# Fitting an antibody to a DsrE/DsrF/DrsH-like protein

How does an antibody grip a surface where opposite charges sit side by side, among glutamines and hydrophobic side chains? Every polar group it covers gives up water and needs a partner in return. That was the problem posed by this site on a DsrE/DsrF/DrsH-like family protein from Alicyclobacillaceae. The structures and binding effects that follow, however believable, were computed and never measured.

Here was the target: MESEVLTLKLKKVVYFVARSENVPHVLQEALFRSPTQNVTIFFDLDGARALDEHYARLISQEKKINLFQLLQQARDAGIEMFVCQMNVMESCQIHCLDGIASAGVVTFLEYSYEADAIFSY

And here was the starting antibody Fv: VH: EVQLQESGPSLVKPSQTLSLTCSVTGDSITRNRWSWIRKFPGNKLEYMGYIDAKGSTEYHPSLKSRISITRDTSKNQYYLQLNSVTTEDTATYYCASNRNIVWGAGTTVTVSS VL: DIVLTQSPATLSVTPGDSVSLSCRASQSILQALHWYQQKSHESPRLLIKYADELDSGIPSRFSGSGSGTDFTLSINSVETEDFGMYFCQQSVQNLLTFGGGTKLEIK

Predicted complex (target, then binder):
């Protein structure tokens, strides 16, 4: 019998971000994992406020980082991003930036059931 | 240091398919978004499309019916095919890395009978 | 589709002059606006990223400003190596778009 072909299975990691002050750290860690892991981020509650233009600028200034650049880098790296709070989605900035989809609890549970690790922030 | 190099024919006849290769060193094409961009005579730039880390593509609507971007991960290369070319496709073609904001040197392709 | 309109199309100046180049977006692009210089027979070179951040190695005579729909690239005291084409580019959408360019030429 031929041996099975060795396959590399990518670890599935889910981030749930409920506090906007943690969004820059989560994006940086997700970017670090993205070459070798399947990373998904859910922004909910206060975490979704980091996707509003005004609040993203305040966070960027406070943390001395470029949050817009981090979001774009995550999108370009193939990190899946979801926002669960629709009132933040109505801002022009959230509508203007491609790569962040709306999701509900069913989507989160589906990703979580398949995840190898779940991190809450 | 990421480097990108375009290769392919410099002359293509109308109605033929233009095929270009981008060879990438210093990064893996499975990790980022990789683009094709062209510059027409007269200095107009057009973003043609990209292939992302998962191998998914998105194309400029005006090219969607005749463009294809593919990759070979074992060679760390990605490719442009543009079908049914006309003289209006004469341009300098660039490959580019979106993450590192790095462009290849460019290759000029003339479409002429 | 986001249209970027650059003005003027051509700007003729003497070295030492200070200039401003305009890029206007058809809808808000946040700060996801980047400026490139392209000299003859060269690939585009990134100057300014995210509206106002100088890329590494770019002289401080270059600066950028703006947010939303109106953006400006400024060159304080133009040097002879600065002549060439300048393009703005948005990255808020998956399919990137470029402005039509401004040619900076010697008077």

I'll mark antibody residues HC for heavy chain or LC for light chain, so unmarked residues belong to the target. Numbering runs sequentially along each chain and follows no antibody scheme.

At the outset, the antibody lay across a target helix carrying Phe68, Gln72, Arg75 and Asp76. The heavy chain met Asp76, while the light chain reached from that helix to a loop around Asp98. Each candidate was made from the best design so far and compared with it.

## 1. LC L30S

The first candidate, LC L30S, was predicted to bind far worse than the start. In CDR-L1, LC Leu30 had rested against the target's Glu53, Phe68 and Gln93. With serine, the model found no dependable binding pose, so perhaps a small polar group could not replace that hydrophobic contact.

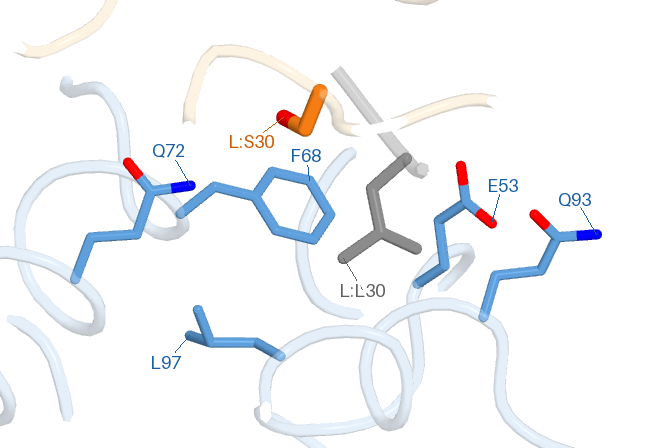
LC L30S near Glu53, Phe68 and Leu97, with the old side chain gray, the new one orange and target residues blue. Only one of the repeated predictions is pictured each time, with dashes for its possible hydrogen bonds; the text counts only contacts that most of the models share.

## 2. LC Y50R

With LC Y50R, predicted affinity decreased sharply. LC Tyr50, in CDR-L2, had lain against Asn66, Gln69 and Gln72. The arginine variant could not be placed with confidence, but a flat ring plausibly suited these neutral amides better than a flexible, charged chain.

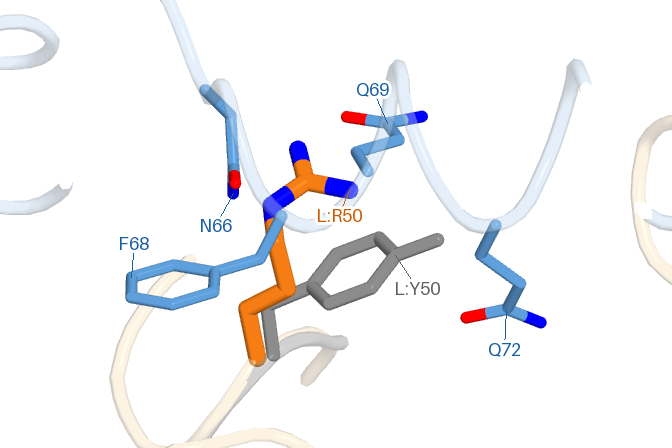
LC Y50R laid onto the earlier pose, beside Asn66, Gln69 and Gln72.

## 3. LC L30G

Next came LC L30G, and predicted affinity was much lower. Glycine removed the side chain that had covered Glu53 and Phe68, and the pose became uncertain. Taken with serine, this suggested that the trouble was a loss of nonpolar bulk.

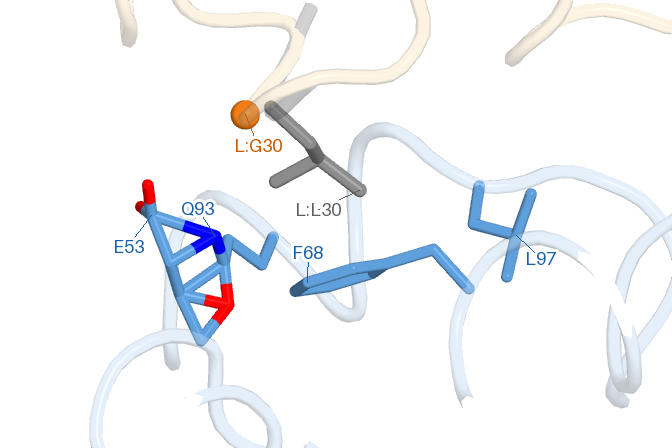
LC L30G superimposed on the earlier pose, with Glu53, Phe68 and Leu97.

## 4. LC S91W

LC S91W made the antibody far less likely to bind, by the model. In CDR-L3, LC Ser91 had hydrogen-bonded to Gln72 and, through its backbone, to Arg75. No reliable pose emerged for tryptophan, which may have been too large to sit so close to the helix.

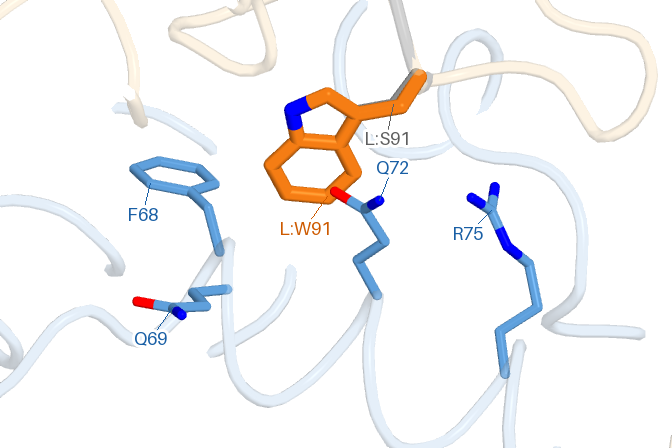
LC S91W laid onto the earlier pose, near Phe68, Gln72 and Arg75.

## 5. HC N98S with LC L30R/V92D

This candidate combined HC N98S with LC L30R/V92D and was predicted to bind worse. HC Asn98, in CDR-H3, had only grazed Asp76, whereas LC Leu30 had covered Phe68 and LC Val92, in CDR-L3, had touched Cys96 and Leu97. Putting charges at those hydrophobic contacts could have been costly, but with simultaneous changes and no trustworthy pose, we cannot assign blame. The starting design still stood.

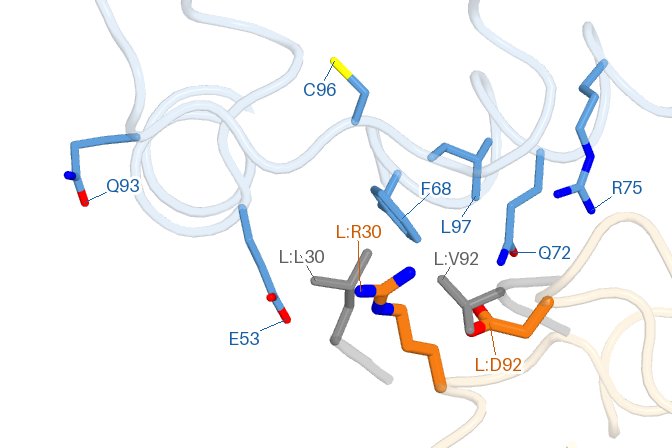
LC L30R/V92D among Glu53, Phe68, Arg75, Cys96 and Leu97.

## 6. LC L30W

With LC L30W, predicted affinity increased greatly. The tryptophan kept leucine's contacts with Glu53 and Phe68, left the target's Gln93, and reached Leu51, Leu71 and His95. Its broad ring apparently covered a hydrophobic patch that leucine had only partly used. Across the interface, HC Arg99 also gained hydrogen bonds to Gln73 and contact with Asp76. This became the best design so far.

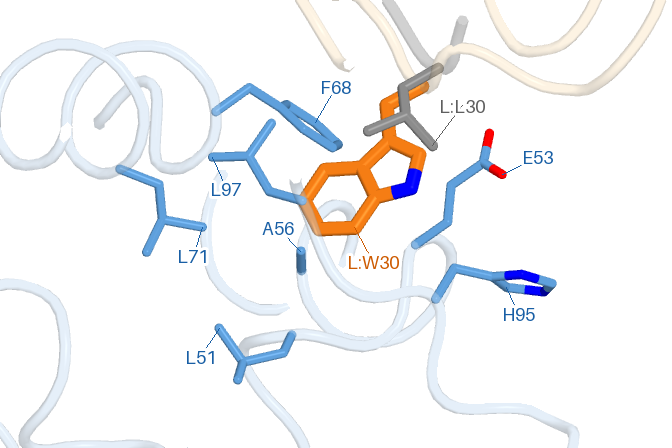
LC L30W with Leu51, Glu53, Phe68, Leu71 and His95.

## 7. HC R99Y

On that new background, HC R99Y was predicted to bind worse. HC Arg99, in CDR-H3, had hydrogen-bonded to Gln73 through both side chain and backbone, while leaning on Asp76 and Ala77. Tyrosine merely rested against Gln73. The lost hydrogen bonds offered a likely explanation.

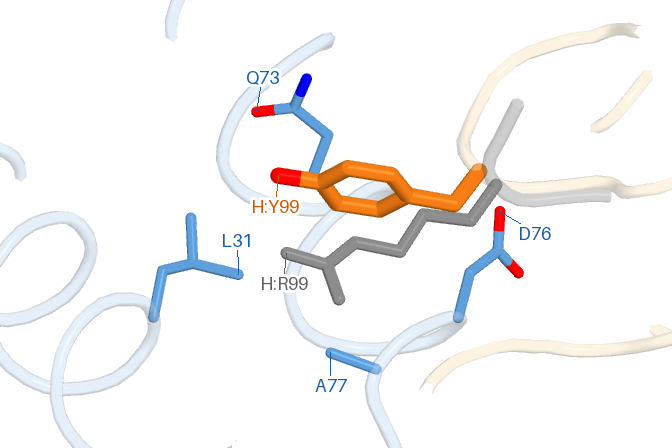
HC R99Y beside Gln73, Asp76 and Ala77.

## 8. LC Q93K

LC Q93K left predicted affinity about the same. LC Gln93, in CDR-L3, had lain against Asp98, and lysine kept that contact while adding a salt bridge. Elsewhere, the framework residue LC Ser67 lost a hydrogen bond to Arg57. That loss, or the cost of taking water from the charges, may have cancelled the gain. The change was not kept.

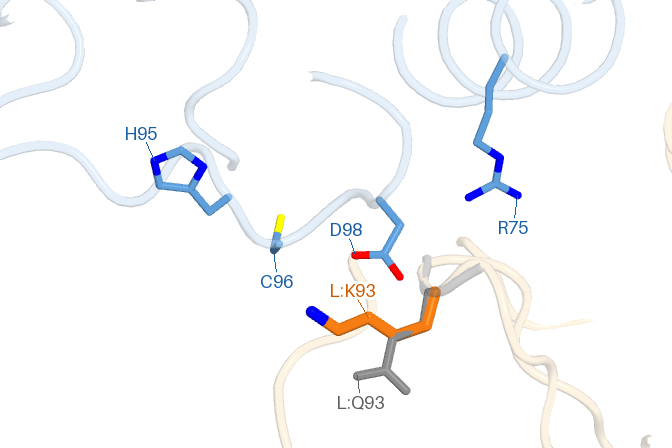
LC Q93K near Arg75, His95 and Asp98.

## 9. HC N98M/R99Y with LC Q93A

For HC N98M/R99Y with LC Q93A, predicted affinity was lower. HC Met98 found no stable partner, and LC Ala93 only brushed Arg75 and Asp98. HC Tyr99 touched Gln73, Asp76 and Ala77 but again lacked arginine's hydrogen bonds. LC Gln31 also lost contact with Phe68, as did LC Val92 with Leu97. Having hurt alone, the tyrosine was a reasonable suspect, though the other changes may have contributed.

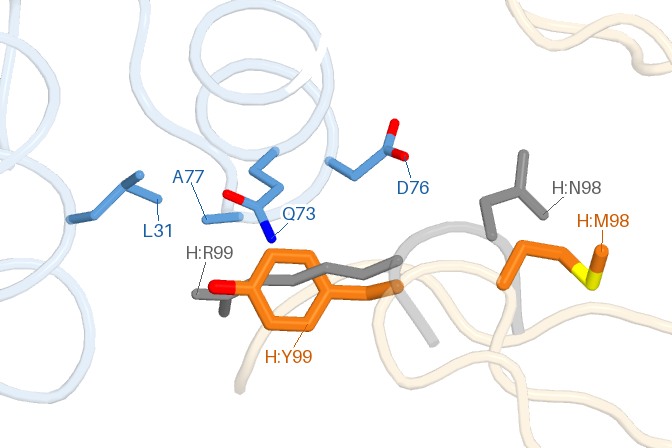
HC N98M/R99Y with Gln73, Asp76 and Ala77.

## 10. HC A53P with LC V92F/Q93A

The candidate carrying HC A53P with LC V92F/Q93A was predicted to bind better. In CDR-H2, HC Pro53 settled against Ala77 and Gly78, which alanine had scarcely reached. LC Phe92 preserved valine's backbone hydrogen bonds to Arg75 and Asp98, and extended its packing from Leu97 to His95 and Cys96. LC Ala93 gave up most of glutamine's contact with Asp98.

Closer packing probably helped, although no change was tested alone. All three were carried forward.

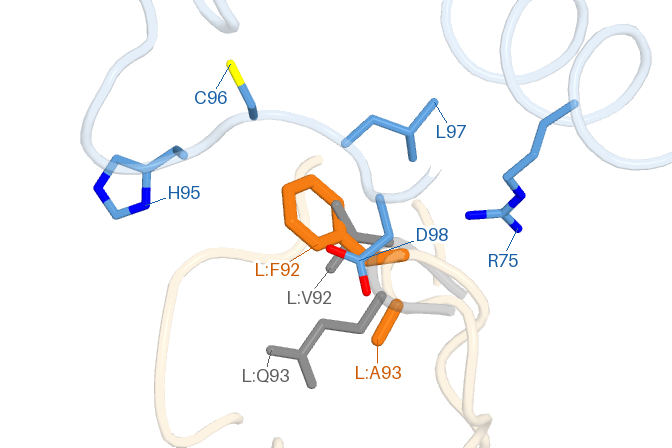
LC V92F/Q93A beside Arg75, His95, Cys96, Leu97 and Asp98.

## 11. HC R99Y

HC R99Y was then tried on the updated design, and predicted affinity decreased. Tyrosine touched Gln73 and Asp76 but lost Ala77 and the hydrogen bonds to Gln73. On this background too, ring packing seemed a poor substitute for arginine's polar contacts.

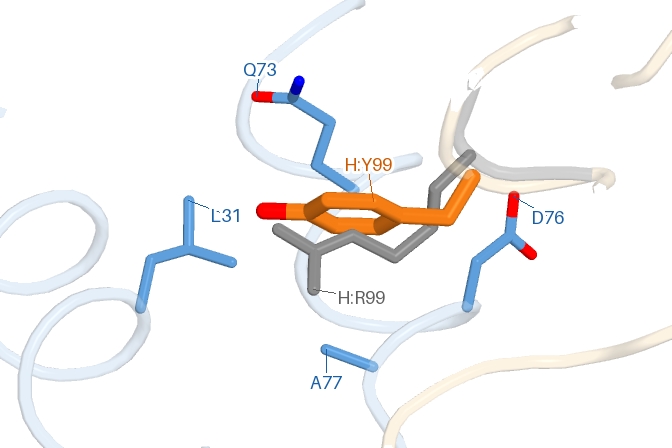
HC R99Y near the target's Leu31, Gln73, Asp76 and Ala77.

## 12. HC R33K

HC R33K was predicted to bind far worse. In CDR-H1, HC Arg33 had held Asp76 by a salt bridge and a backbone hydrogen bond, and had packed against Arg75 despite their like charges. Lysine kept the bonds to Asp76 and stayed near Arg75, but no longer packed against it. HC Arg99 also lost its hydrogen bonds to Gln73. Charge alone, it seemed, could not replace arginine's flat guanidinium group.

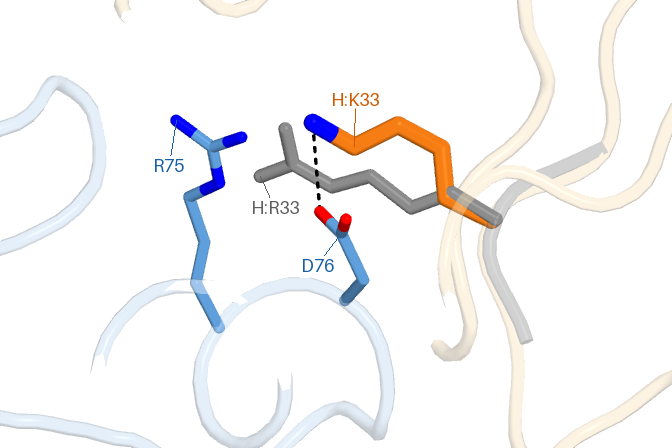
HC R33K with Arg75 and Asp76.

## 13. LC S91E

After LC S91E, the antibody was less likely to bind, by the model. Glutamate gained a salt bridge to Arg75, but gave up serine's hydrogen bond to Gln72 and approached the negative Asp76. LC Trp30 lost Leu71, and LC Phe92 lost both its Cys96 contact and its backbone bond to Asp98. As with tryptophan at this position, a larger side chain may have been hard to accommodate.

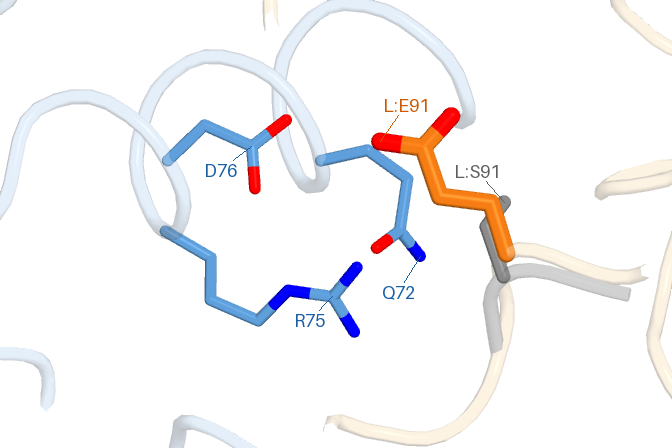
LC S91E among Gln72, Arg75 and Asp76.

## 14. HC N32Y with LC F92L/A93S

Combining HC N32Y with LC F92L/A93S lowered predicted affinity. In CDR-H1, HC Tyr32 lay against Asp76 and Ala77, where asparagine had only skimmed Asp76. LC Leu92 kept its backbone bonds and Leu97 but lost His95 and Cys96, while LC Ser93 stayed as peripheral as alanine. HC Arg99 lost its Gln73 hydrogen bonds and its Asp76 contact. Losses on either chain could have outweighed the new packing.

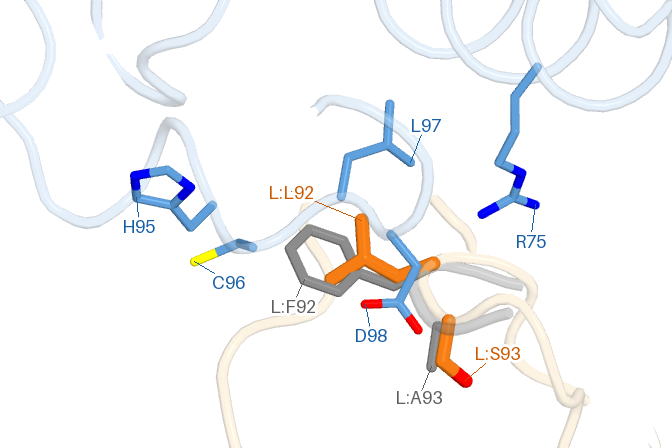
LC F92L/A93S near His95, Cys96, Leu97 and Asp98.

## 15. HC N32I with LC Y50H/N94K

For HC N32I with LC Y50H/N94K, predicted affinity was far lower. HC Ile32 made closer contact with Asp76. LC His50 still touched Gln69 but traded tyrosine's packing against Gln72 for a hydrogen bond. In CDR-L3, LC Lys94 stayed against Asp98 without asparagine's backbone hydrogen bond.

Elsewhere, HC Arg33 gained a salt bridge to Asp98 and LC Ser91 a backbone bond to Gln72, while HC Arg31 left Pro35 and HC Arg99 lost its bonds to Gln73. These mixed shifts did not single out a cause.

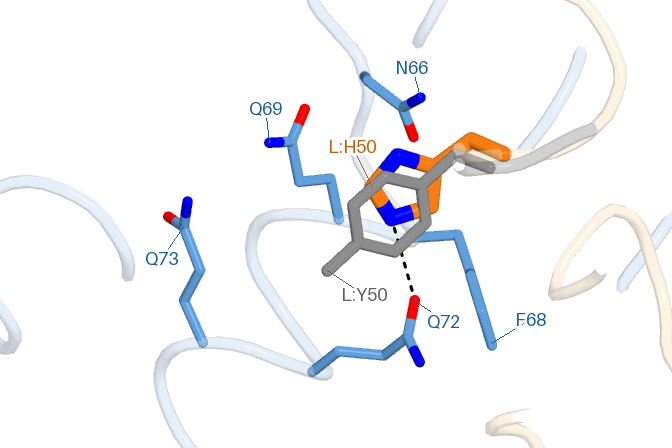
LC Y50H beside Phe68, Gln69, Gln72 and Gln73.

## 16. LC A32G

With LC A32G, predicted affinity was higher. At this CDR-L1 position, alanine had just grazed Gln72, and glycine just grazed Phe68, so the contacts did not explain the result. Removing the methyl group may have let the loop carrying LC Trp30 settle more comfortably, but that is conjecture. This candidate became the best design so far.

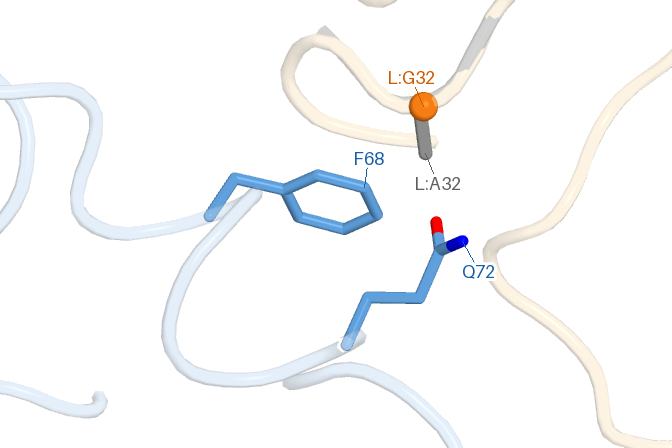
LC A32G with Phe68 and Gln72.

## 17. HC R33H

HC R33H was predicted to bind much worse. Histidine touched and hydrogen-bonded to Asp76, but lacked arginine's salt bridge, backbone bond and packing against Arg75. HC Pro53 lost Ala77, HC Lys54 lost Glu80, and HC Arg99 lost its backbone bond to Gln73. New contacts from LC Trp30 to Leu97 and LC Asn94 to Arg75 apparently did not compensate. Together with lysine, this shorter, mostly neutral residue suggested a need for both arginine's charge and its shape.

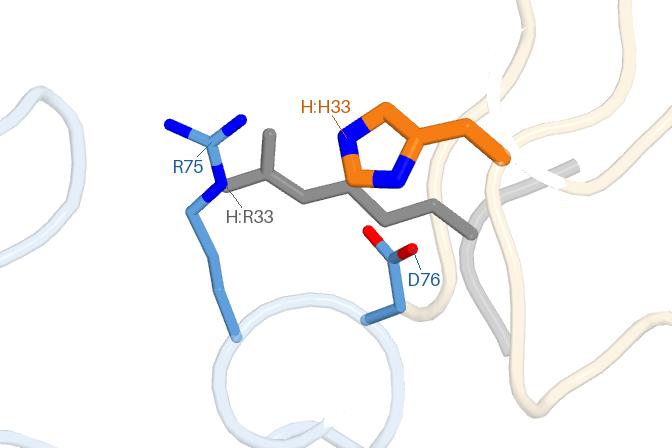
HC R33H beside Arg75 and Asp76.

## What this target wants

The overall best was candidate 16, which carried HC A53P and LC L30W/A32G/V92F/Q93A. It was predicted to bind far better than the start, with a confidently modelled interface.

Here was its sequence: VH: EVQLQESGPSLVKPSQTLSLTCSVTGDSITRNRWSWIRKFPGNKLEYMGYIDPKGSTEYHPSLKSRISITRDTSKNQYYLQLNSVTTEDTATYYCASNRNIVWGAGTTVTVSS VL: DIVLTQSPATLSVTPGDSVSLSCRASQSIWQGLHWYQQKSHESPRLLIKYADELDSGIPSRFSGSGSGTDFTLSINSVETEDFGMYFCQQSFANLLTFGGGTKLEIK

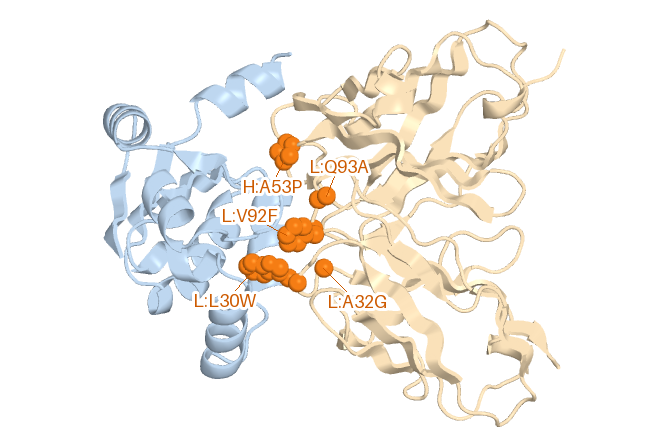
The whole final complex, with the target pale blue, the antibody pale orange and side chains that differ from the start as orange spheres.

So what should we take away? On the light chain, the predictions favored broad aromatic side chains over the target's hydrophobic surface. The clearest case was LC Trp30 against Leu51, Phe68 and Leu71. LC Tyr50 appeared to suit the helix glutamines. LC Phe92, along the loop from His95 to Leu97, was favored as part of a set with HC Pro53 and LC Ala93. Close to the helix, the preference was for small residues, with glycine at LC 32 and a hydrogen-bonding serine at LC 91. The backbone of CDR-L3 supplied further bonds to Arg75 and Asp98.

On the heavy chain, the predictions favored keeping HC Arg33 paired with Asp76 and HC Arg99 hydrogen-bonded to Gln73. They argued against replacing these arginines, even with lysine at HC 33, and against shrinking LC 30, putting arginine at LC 50 or enlarging LC 91. An added salt bridge was never enough to raise predicted affinity. What the model favored was fuller hydrophobic packing that left the central hydrogen bonds in place.